The surface covered by the binder lay mainly along one helix of a winged helix-turn-helix domain-containing protein from Streptomyces noursei, and extended onto a neighbouring helix and nearby strands and loops. It was rich in arginine and lysine, with hydrophobic and acidic side chains among them. All structures and effects on binding described here were computed rather than measured, and may be mistaken.

Target sequence: MRGARALGRAAQDEALRLVPERRSAVWRGAEVRLSDIEYRLLQVLVRNPGRVVTTDQLLDQVWDDPQGICRDRVKFAVLRVRRKLQQATGGAATDPIEAVRGLGYRYRGDGGG

Starting binder sequence: QPVLSEYDRFDIRMSRALYEVLLERNGAGGSPAAIARMVDSLDFDNPENEPIVEEAYARVESQ

The starting binder, a 63-residue minibinder with three helices, had no reliably modelled binding mode. It served as the initial baseline, the best design so far, on which substitutions were made and against which they were judged.

The first design changed phenylalanine 10 to aspartate, methionine 14 to tyrosine, phenylalanine 44 to glutamine and aspartate 45 to glutamine, and gave a predicted loss. Two sites lay in the binder's first helix and two in the loop after its second. With neither binder placed reliably, contacts could not explain the result.

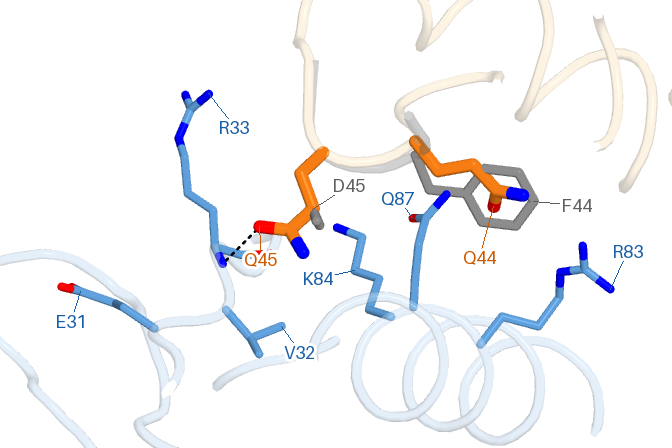
Binder substitutions phenylalanine 44 and aspartate 45 to glutamine near target Arg33, Arg83 and Lys84, with the old binder overlaid on the new pose, old side chains in gray, new ones in orange and target residues in blue. Only one of the repeated predictions is pictured each time, with dashes for its possible hydrogen bonds; only those that persist from model to model count as bonds in the text.

Predicted affinity decreased with tyrosine 7 to phenylalanine, serine 15 to arginine, leucine 42 to alanine and phenylalanine 44 to serine. The loop lost two large hydrophobic side chains, but the binding mode remained uncertain and no single substitution could be blamed.

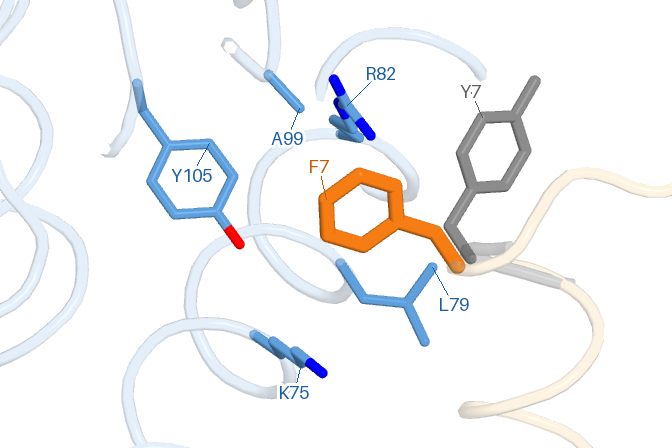
Tyrosine 7 to phenylalanine near target Lys75, Leu79 and Tyr105, with the old binder overlaid on the new pose.

Combining tyrosine 7 to histidine, valine 39 to alanine, leucine 42 to valine and phenylalanine 44 to lysine was predicted to destabilize the complex. This trimmed hydrophobic side chains in the second helix and loop and added a positive charge, without yielding a credible interface.

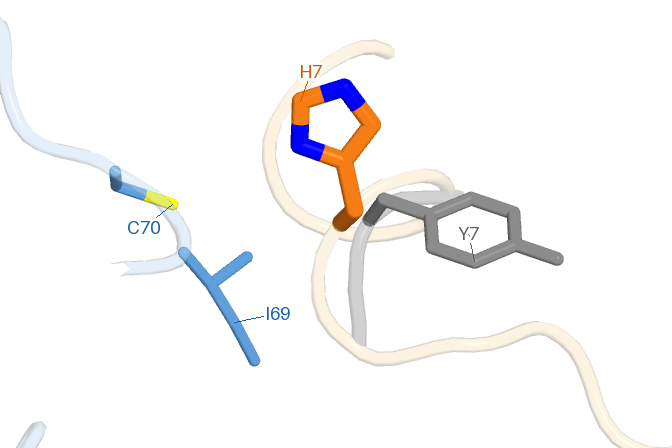
Tyrosine 7 to histidine near target Ile69 and Cys70, with the old binder overlaid on the new pose.

A design carrying phenylalanine 10 to glutamate, leucine 18 to isoleucine and glutamate 54 to aspartate produced a predicted loss. An acid on the first helix might have complemented the basic target, but no dependable contacts emerged.

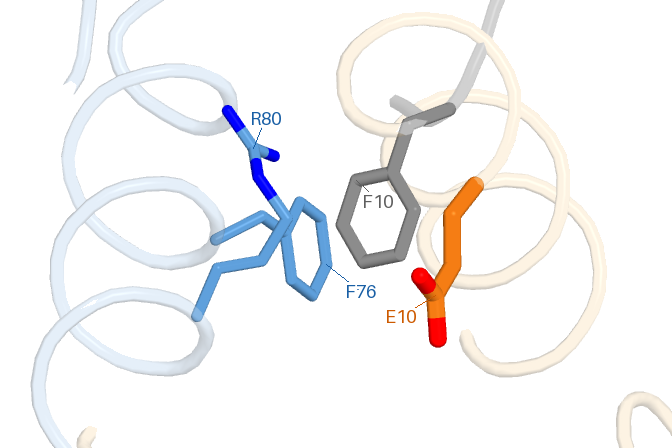
Phenylalanine 10 to glutamate, with target Phe76 and Arg80.

With aspartate 11 to glutamate, leucine 42 to tryptophan and phenylalanine 44 to tryptophan, predicted affinity decreased. Enlarging the loop's hydrophobic side chains left the binder's placement as doubtful as shrinking them had.

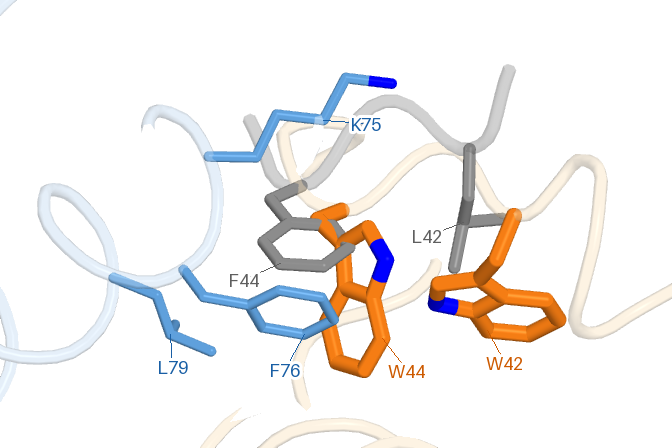
Leucine 42 and phenylalanine 44 to tryptophan, with target Lys75, Phe76 and Leu79.

Leucine 42 to asparagine, alone, was predicted to destabilize the complex. A polar amide may have served this loop less well than leucine, although there were no trustworthy contacts to support that reading.

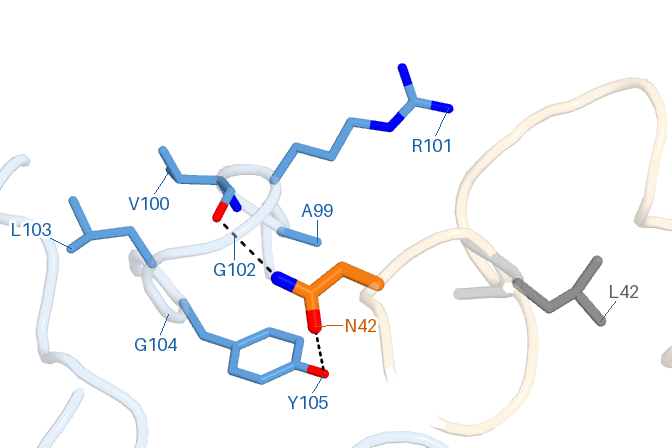
Leucine 42 to asparagine near target Ala99 to Tyr105, with the old binder overlaid on the new pose.

Serine 15 to arginine, this time alone, gave a predicted gain and became the baseline. The binder now adopted a well-defined position, in which Arg15 formed a salt bridge with target Asp72 and packed against target Phe76. Arginine probably suited the site because it could reach the acid while laying its long side chain against the ring. Its benefit had apparently been masked by the accompanying substitutions in the second design.

In this model, binder Phe10, Met14 and Phe44 covered a hydrophobic patch formed by target Phe76 and Leu79, while binder Asp45 paired with target Arg82.

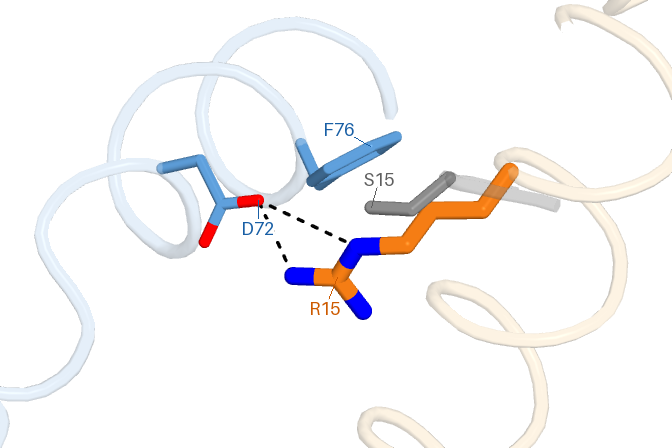
Serine 15 to arginine, with target Asp72 and Phe76.

Phenylalanine 10 to tryptophan, methionine 14 to isoleucine and aspartate 40 to glutamine together caused a large predicted loss, and the binding mode became uncertain. Binder Phe10 had rested on target Leu79 and Arg80, and Met14 on Phe76 and Leu79. Binder Asp40 had made a backbone hydrogen bond to target Lys75 while lying near the like charge of Asp72. A larger ring and a branched side chain may have fitted the patch poorly, outweighing any relief of repulsion, but the effects were not separated.

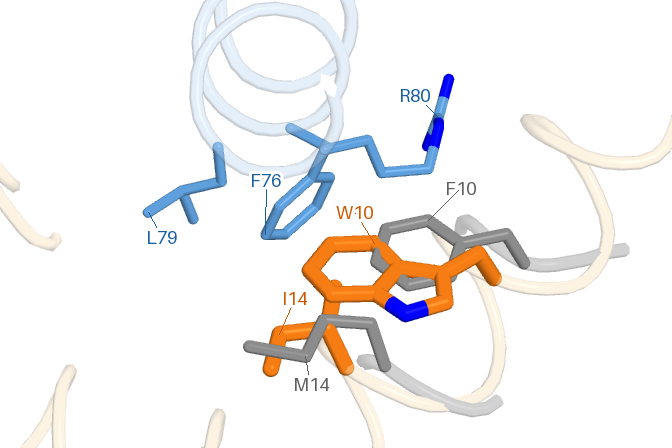
Phenylalanine 10 to tryptophan and methionine 14 to isoleucine, with target Phe76, Leu79 and Arg80.

Predicted affinity decreased on changing arginine 15 to phenylalanine. The salt bridge with target Asp72 disappeared, and the new ring only grazed Phe76. Bulk alone was evidently insufficient, which suggested that arginine's charge and reach mattered.

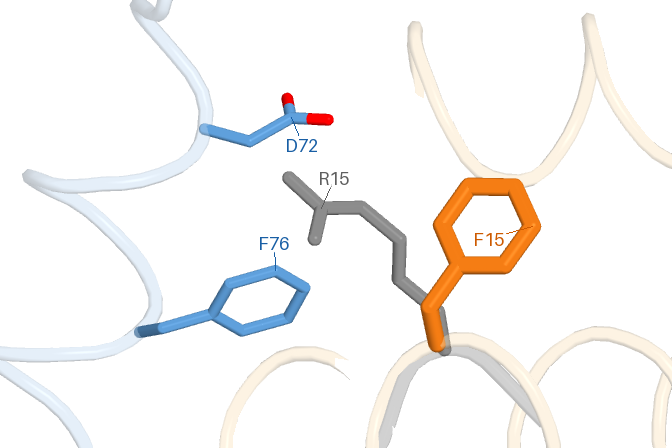
Arginine 15 to phenylalanine, with target Asp72 and Phe76.

Tyrosine 7 to glutamine, phenylalanine 44 to methionine, aspartate 45 to isoleucine and glutamate 61 to asparagine were jointly predicted to destabilize the complex. In the baseline, binder Tyr7 had lain against target Ser35, Ile37 and Arg80, and Phe44 against Lys75, Phe76 and Leu79. Binder Asp45 had supplemented its salt bridge with packing on target Ala99 and Tyr105 and a hydrogen bond to the latter, whereas Glu61 had scarcely reached Gln87. The variant could not be placed reliably, plausibly because several anchors were altered at once.

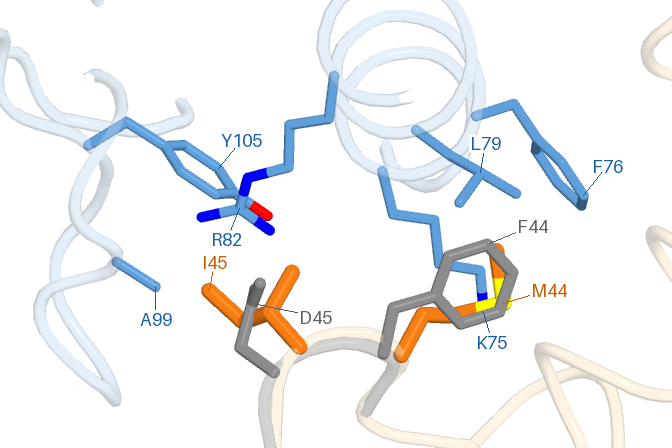
Phenylalanine 44 to methionine and aspartate 45 to isoleucine, overlaid on the baseline pose, with target Phe76, Leu79, Arg82 and Tyr105.

A large predicted loss followed proline 2 to valine, phenylalanine 10 to tyrosine, aspartate 40 to glutamate and aspartate 45 to phenylalanine. No dependable binding mode remained. Binder Pro2 had made no lasting contact, so the likelier causes were a hydroxyl added beside target Leu79, a longer acid near Asp72, or removal of the charge facing Arg82.

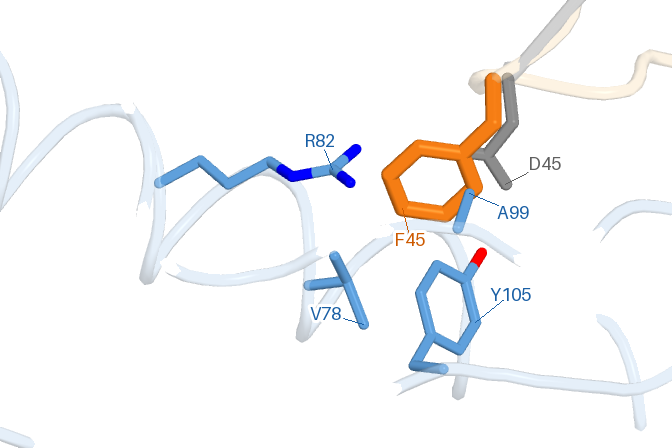
Aspartate 45 to phenylalanine, overlaid on the baseline pose, with target Val78, Arg82, Ala99 and Tyr105.

Aspartate 45 to tryptophan by itself decreased predicted affinity. This one loop substitution was enough to make the binder's placement uncertain. Tryptophan could not replace the salt bridge to target Arg82 and may have been too large for the space beside Ala99 and Tyr105, suggesting a preference for an acid.

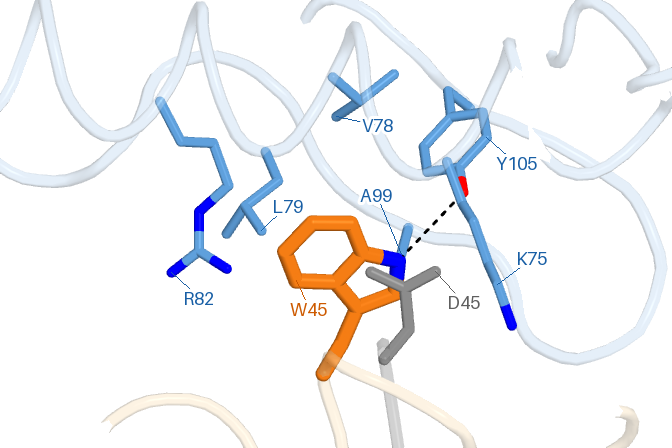
Aspartate 45 to tryptophan, with target Arg82, Ala99 and Tyr105.

Tyrosine 7 to aspartate, leucine 23 to alanine and aspartate 45 to glutamate brought a large predicted gain, and all three were carried into the new baseline. Where tyrosine had only packed, binder Asp7 formed a hydrogen bond with target Ser35 and a salt bridge with Arg80, despite the nearby negative charge of Glu38. Binder Glu45 kept the Arg82 salt bridge and the packing on Ala99 and Tyr105, but lost the hydrogen bond. Position 23 made no sustained contact in either form, and binder Val53 ceased to touch target Leu79. The polar contacts of Asp7 offered the most plausible explanation, although that substitution was not tested alone.

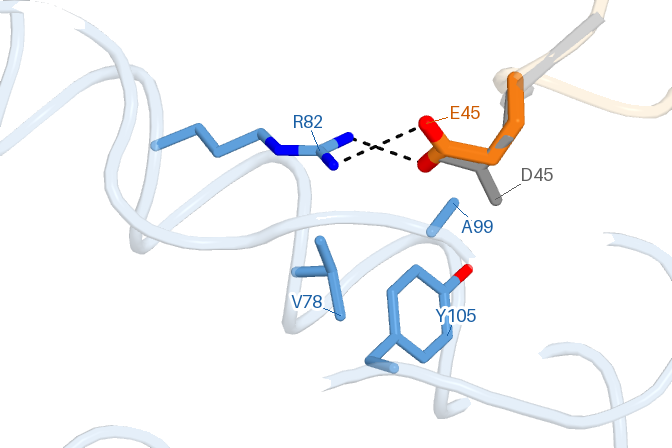
Aspartate 45 to glutamate, with target Val78, Arg82, Ala99 and Tyr105.

Predicted affinity decreased sharply with aspartate 7 to asparagine, aspartate 11 to glutamate and glutamate 61 to arginine. Binder Asn7 merely packed on target Ile37, giving up the bonds to Ser35 and Arg80. Position 11 stayed against target Phe76 but switched its salt bridge from Arg80 to Arg73. Binder Arg61 formed a hydrogen bond with target Gln87, while binder Tyr57 lost one. Two salt bridges to Arg80 were thus removed, and a new one from binder Glu6, with renewed Val53 packing, apparently did not compensate.

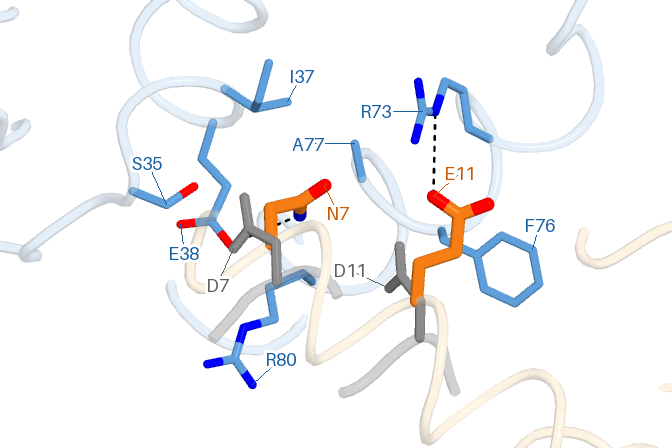
Aspartate 7 to asparagine and aspartate 11 to glutamate, with target Ser35, Ile37, Arg73, Phe76 and Arg80.

The combination of aspartate 11 to tryptophan, alanine 34 to glutamate, serine 41 to glutamate and glutamate 61 to phenylalanine was predicted to stabilize the complex, and became the baseline. Binder Trp11 exchanged the Arg80 salt bridge for a hydrogen bond to target Asp72 and packed on Arg73 and Phe76. Binder Phe61, in the third helix, now lay against target Arg80. In the second helix, position 34 still had no steady partner and position 41 still only brushed target Lys75.

Elsewhere, binder Glu6 gained contact with target Ser35 and a salt bridge with Lys84, Asp7 traded Arg80 for packing on Ile37, and Glu45 left Tyr105. Salt bridges to Arg80 were therefore dispensable in this setting. The two new rings may have compensated, since aromatic faces pack well against arginine, but neither was isolated.

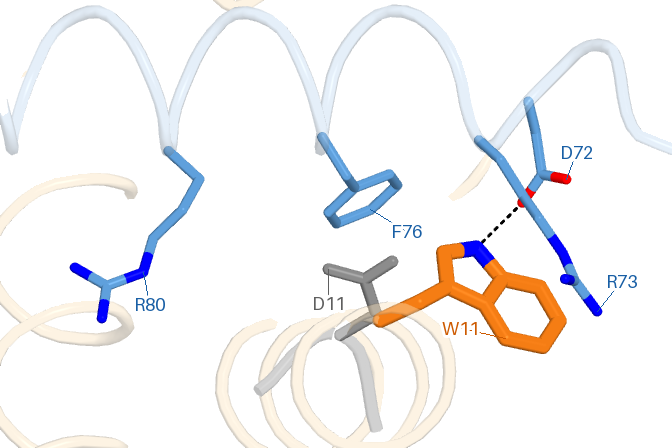
Aspartate 11 to tryptophan, with target Asp72, Arg73, Phe76 and Arg80.

Reverting glutamate 45 to aspartate left predicted affinity essentially unchanged, and the baseline was retained. Both acids paired with target Arg82 and packed on Ala99. Charge seemed to matter more than length, making this position a less likely source of the earlier large predicted gain.

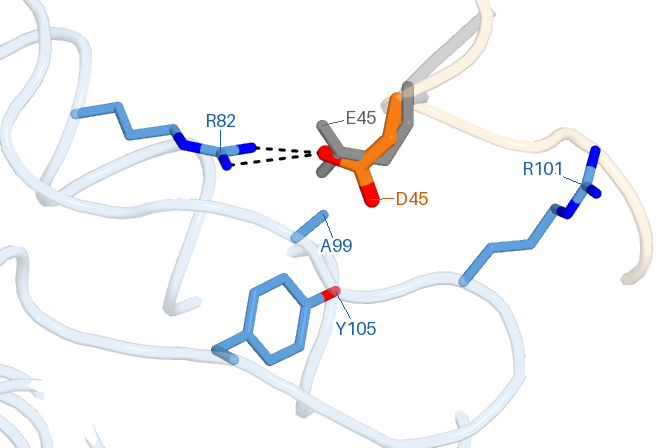
Glutamate 45 to aspartate, with target Arg82, Ala99, Arg101 and Tyr105.

Aspartate 43 to glutamate had no appreciable predicted effect and was not adopted. Either acid at this loop position formed a salt bridge with target Arg101, probably helped by the arginine's flexibility. Binder Glu45 gained packing on target Arg82, while the contacts of binder Glu6 with Lys84 and Tyr57 with Leu79 were lost.

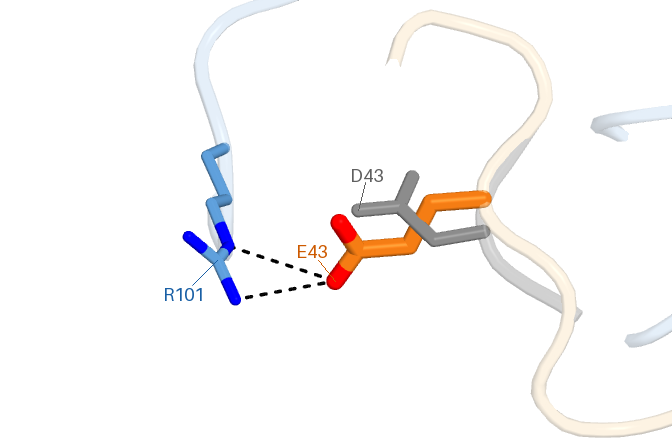
Aspartate 43 to glutamate, with target Arg101.

The best design overall was therefore the baseline that introduced Trp11 and Phe61, which also carried Asp7, Arg15, Ala23, Glu34, Glu41 and Glu45. It had a confidently modelled interface and represented a large predicted gain over the start.

Final binder sequence: QPVLSEDDRFWIRMRRALYEVLAERNGAGGSPAEIARMVDELDFENPENEPIVEEAYARVFSQ

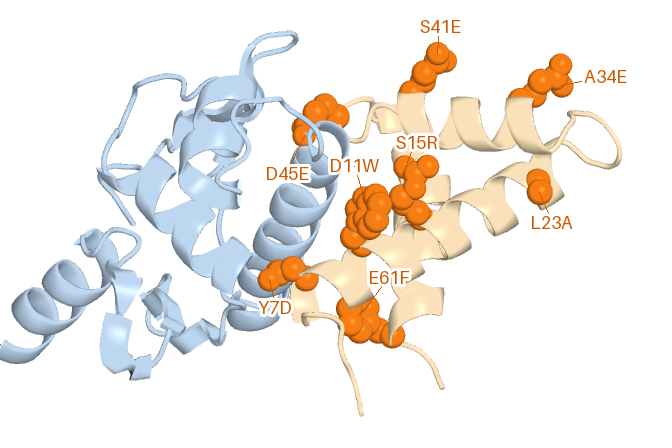
The final complex, with the target in pale blue, the binder in pale orange and side chains that differ from the start as orange spheres.

Taken together, the predictions favored a hydrophobic centre surrounded by matched polar groups. Binder Phe10, Trp11, Met14, Leu18, Phe44, Val53 and Tyr57 covered target Phe76 and Leu79, while Phe10, Tyr57 and Phe61 lay against Arg80. Arginine at binder position 15, pairing with target Asp72, had the clearest individual support. An acid of either length suited position 45, opposite Arg82, and position 43, opposite Arg101. At the other edge, the favored design placed Asp7 by target Ser35 and Ile37, Glu6 by Lys84 and Asp8 by Arg73, and the backbone of binder residues 39, 40 and 42 formed hydrogen bonds with target Lys75.

The predictions argued most directly against phenylalanine at position 15, tryptophan at 45 and, in the starting binder, asparagine at 42. Replacing Phe10, Met14 or Phe44, or changing Asp7 to asparagine, also appeared best avoided, although that evidence came only from designs with several substitutions.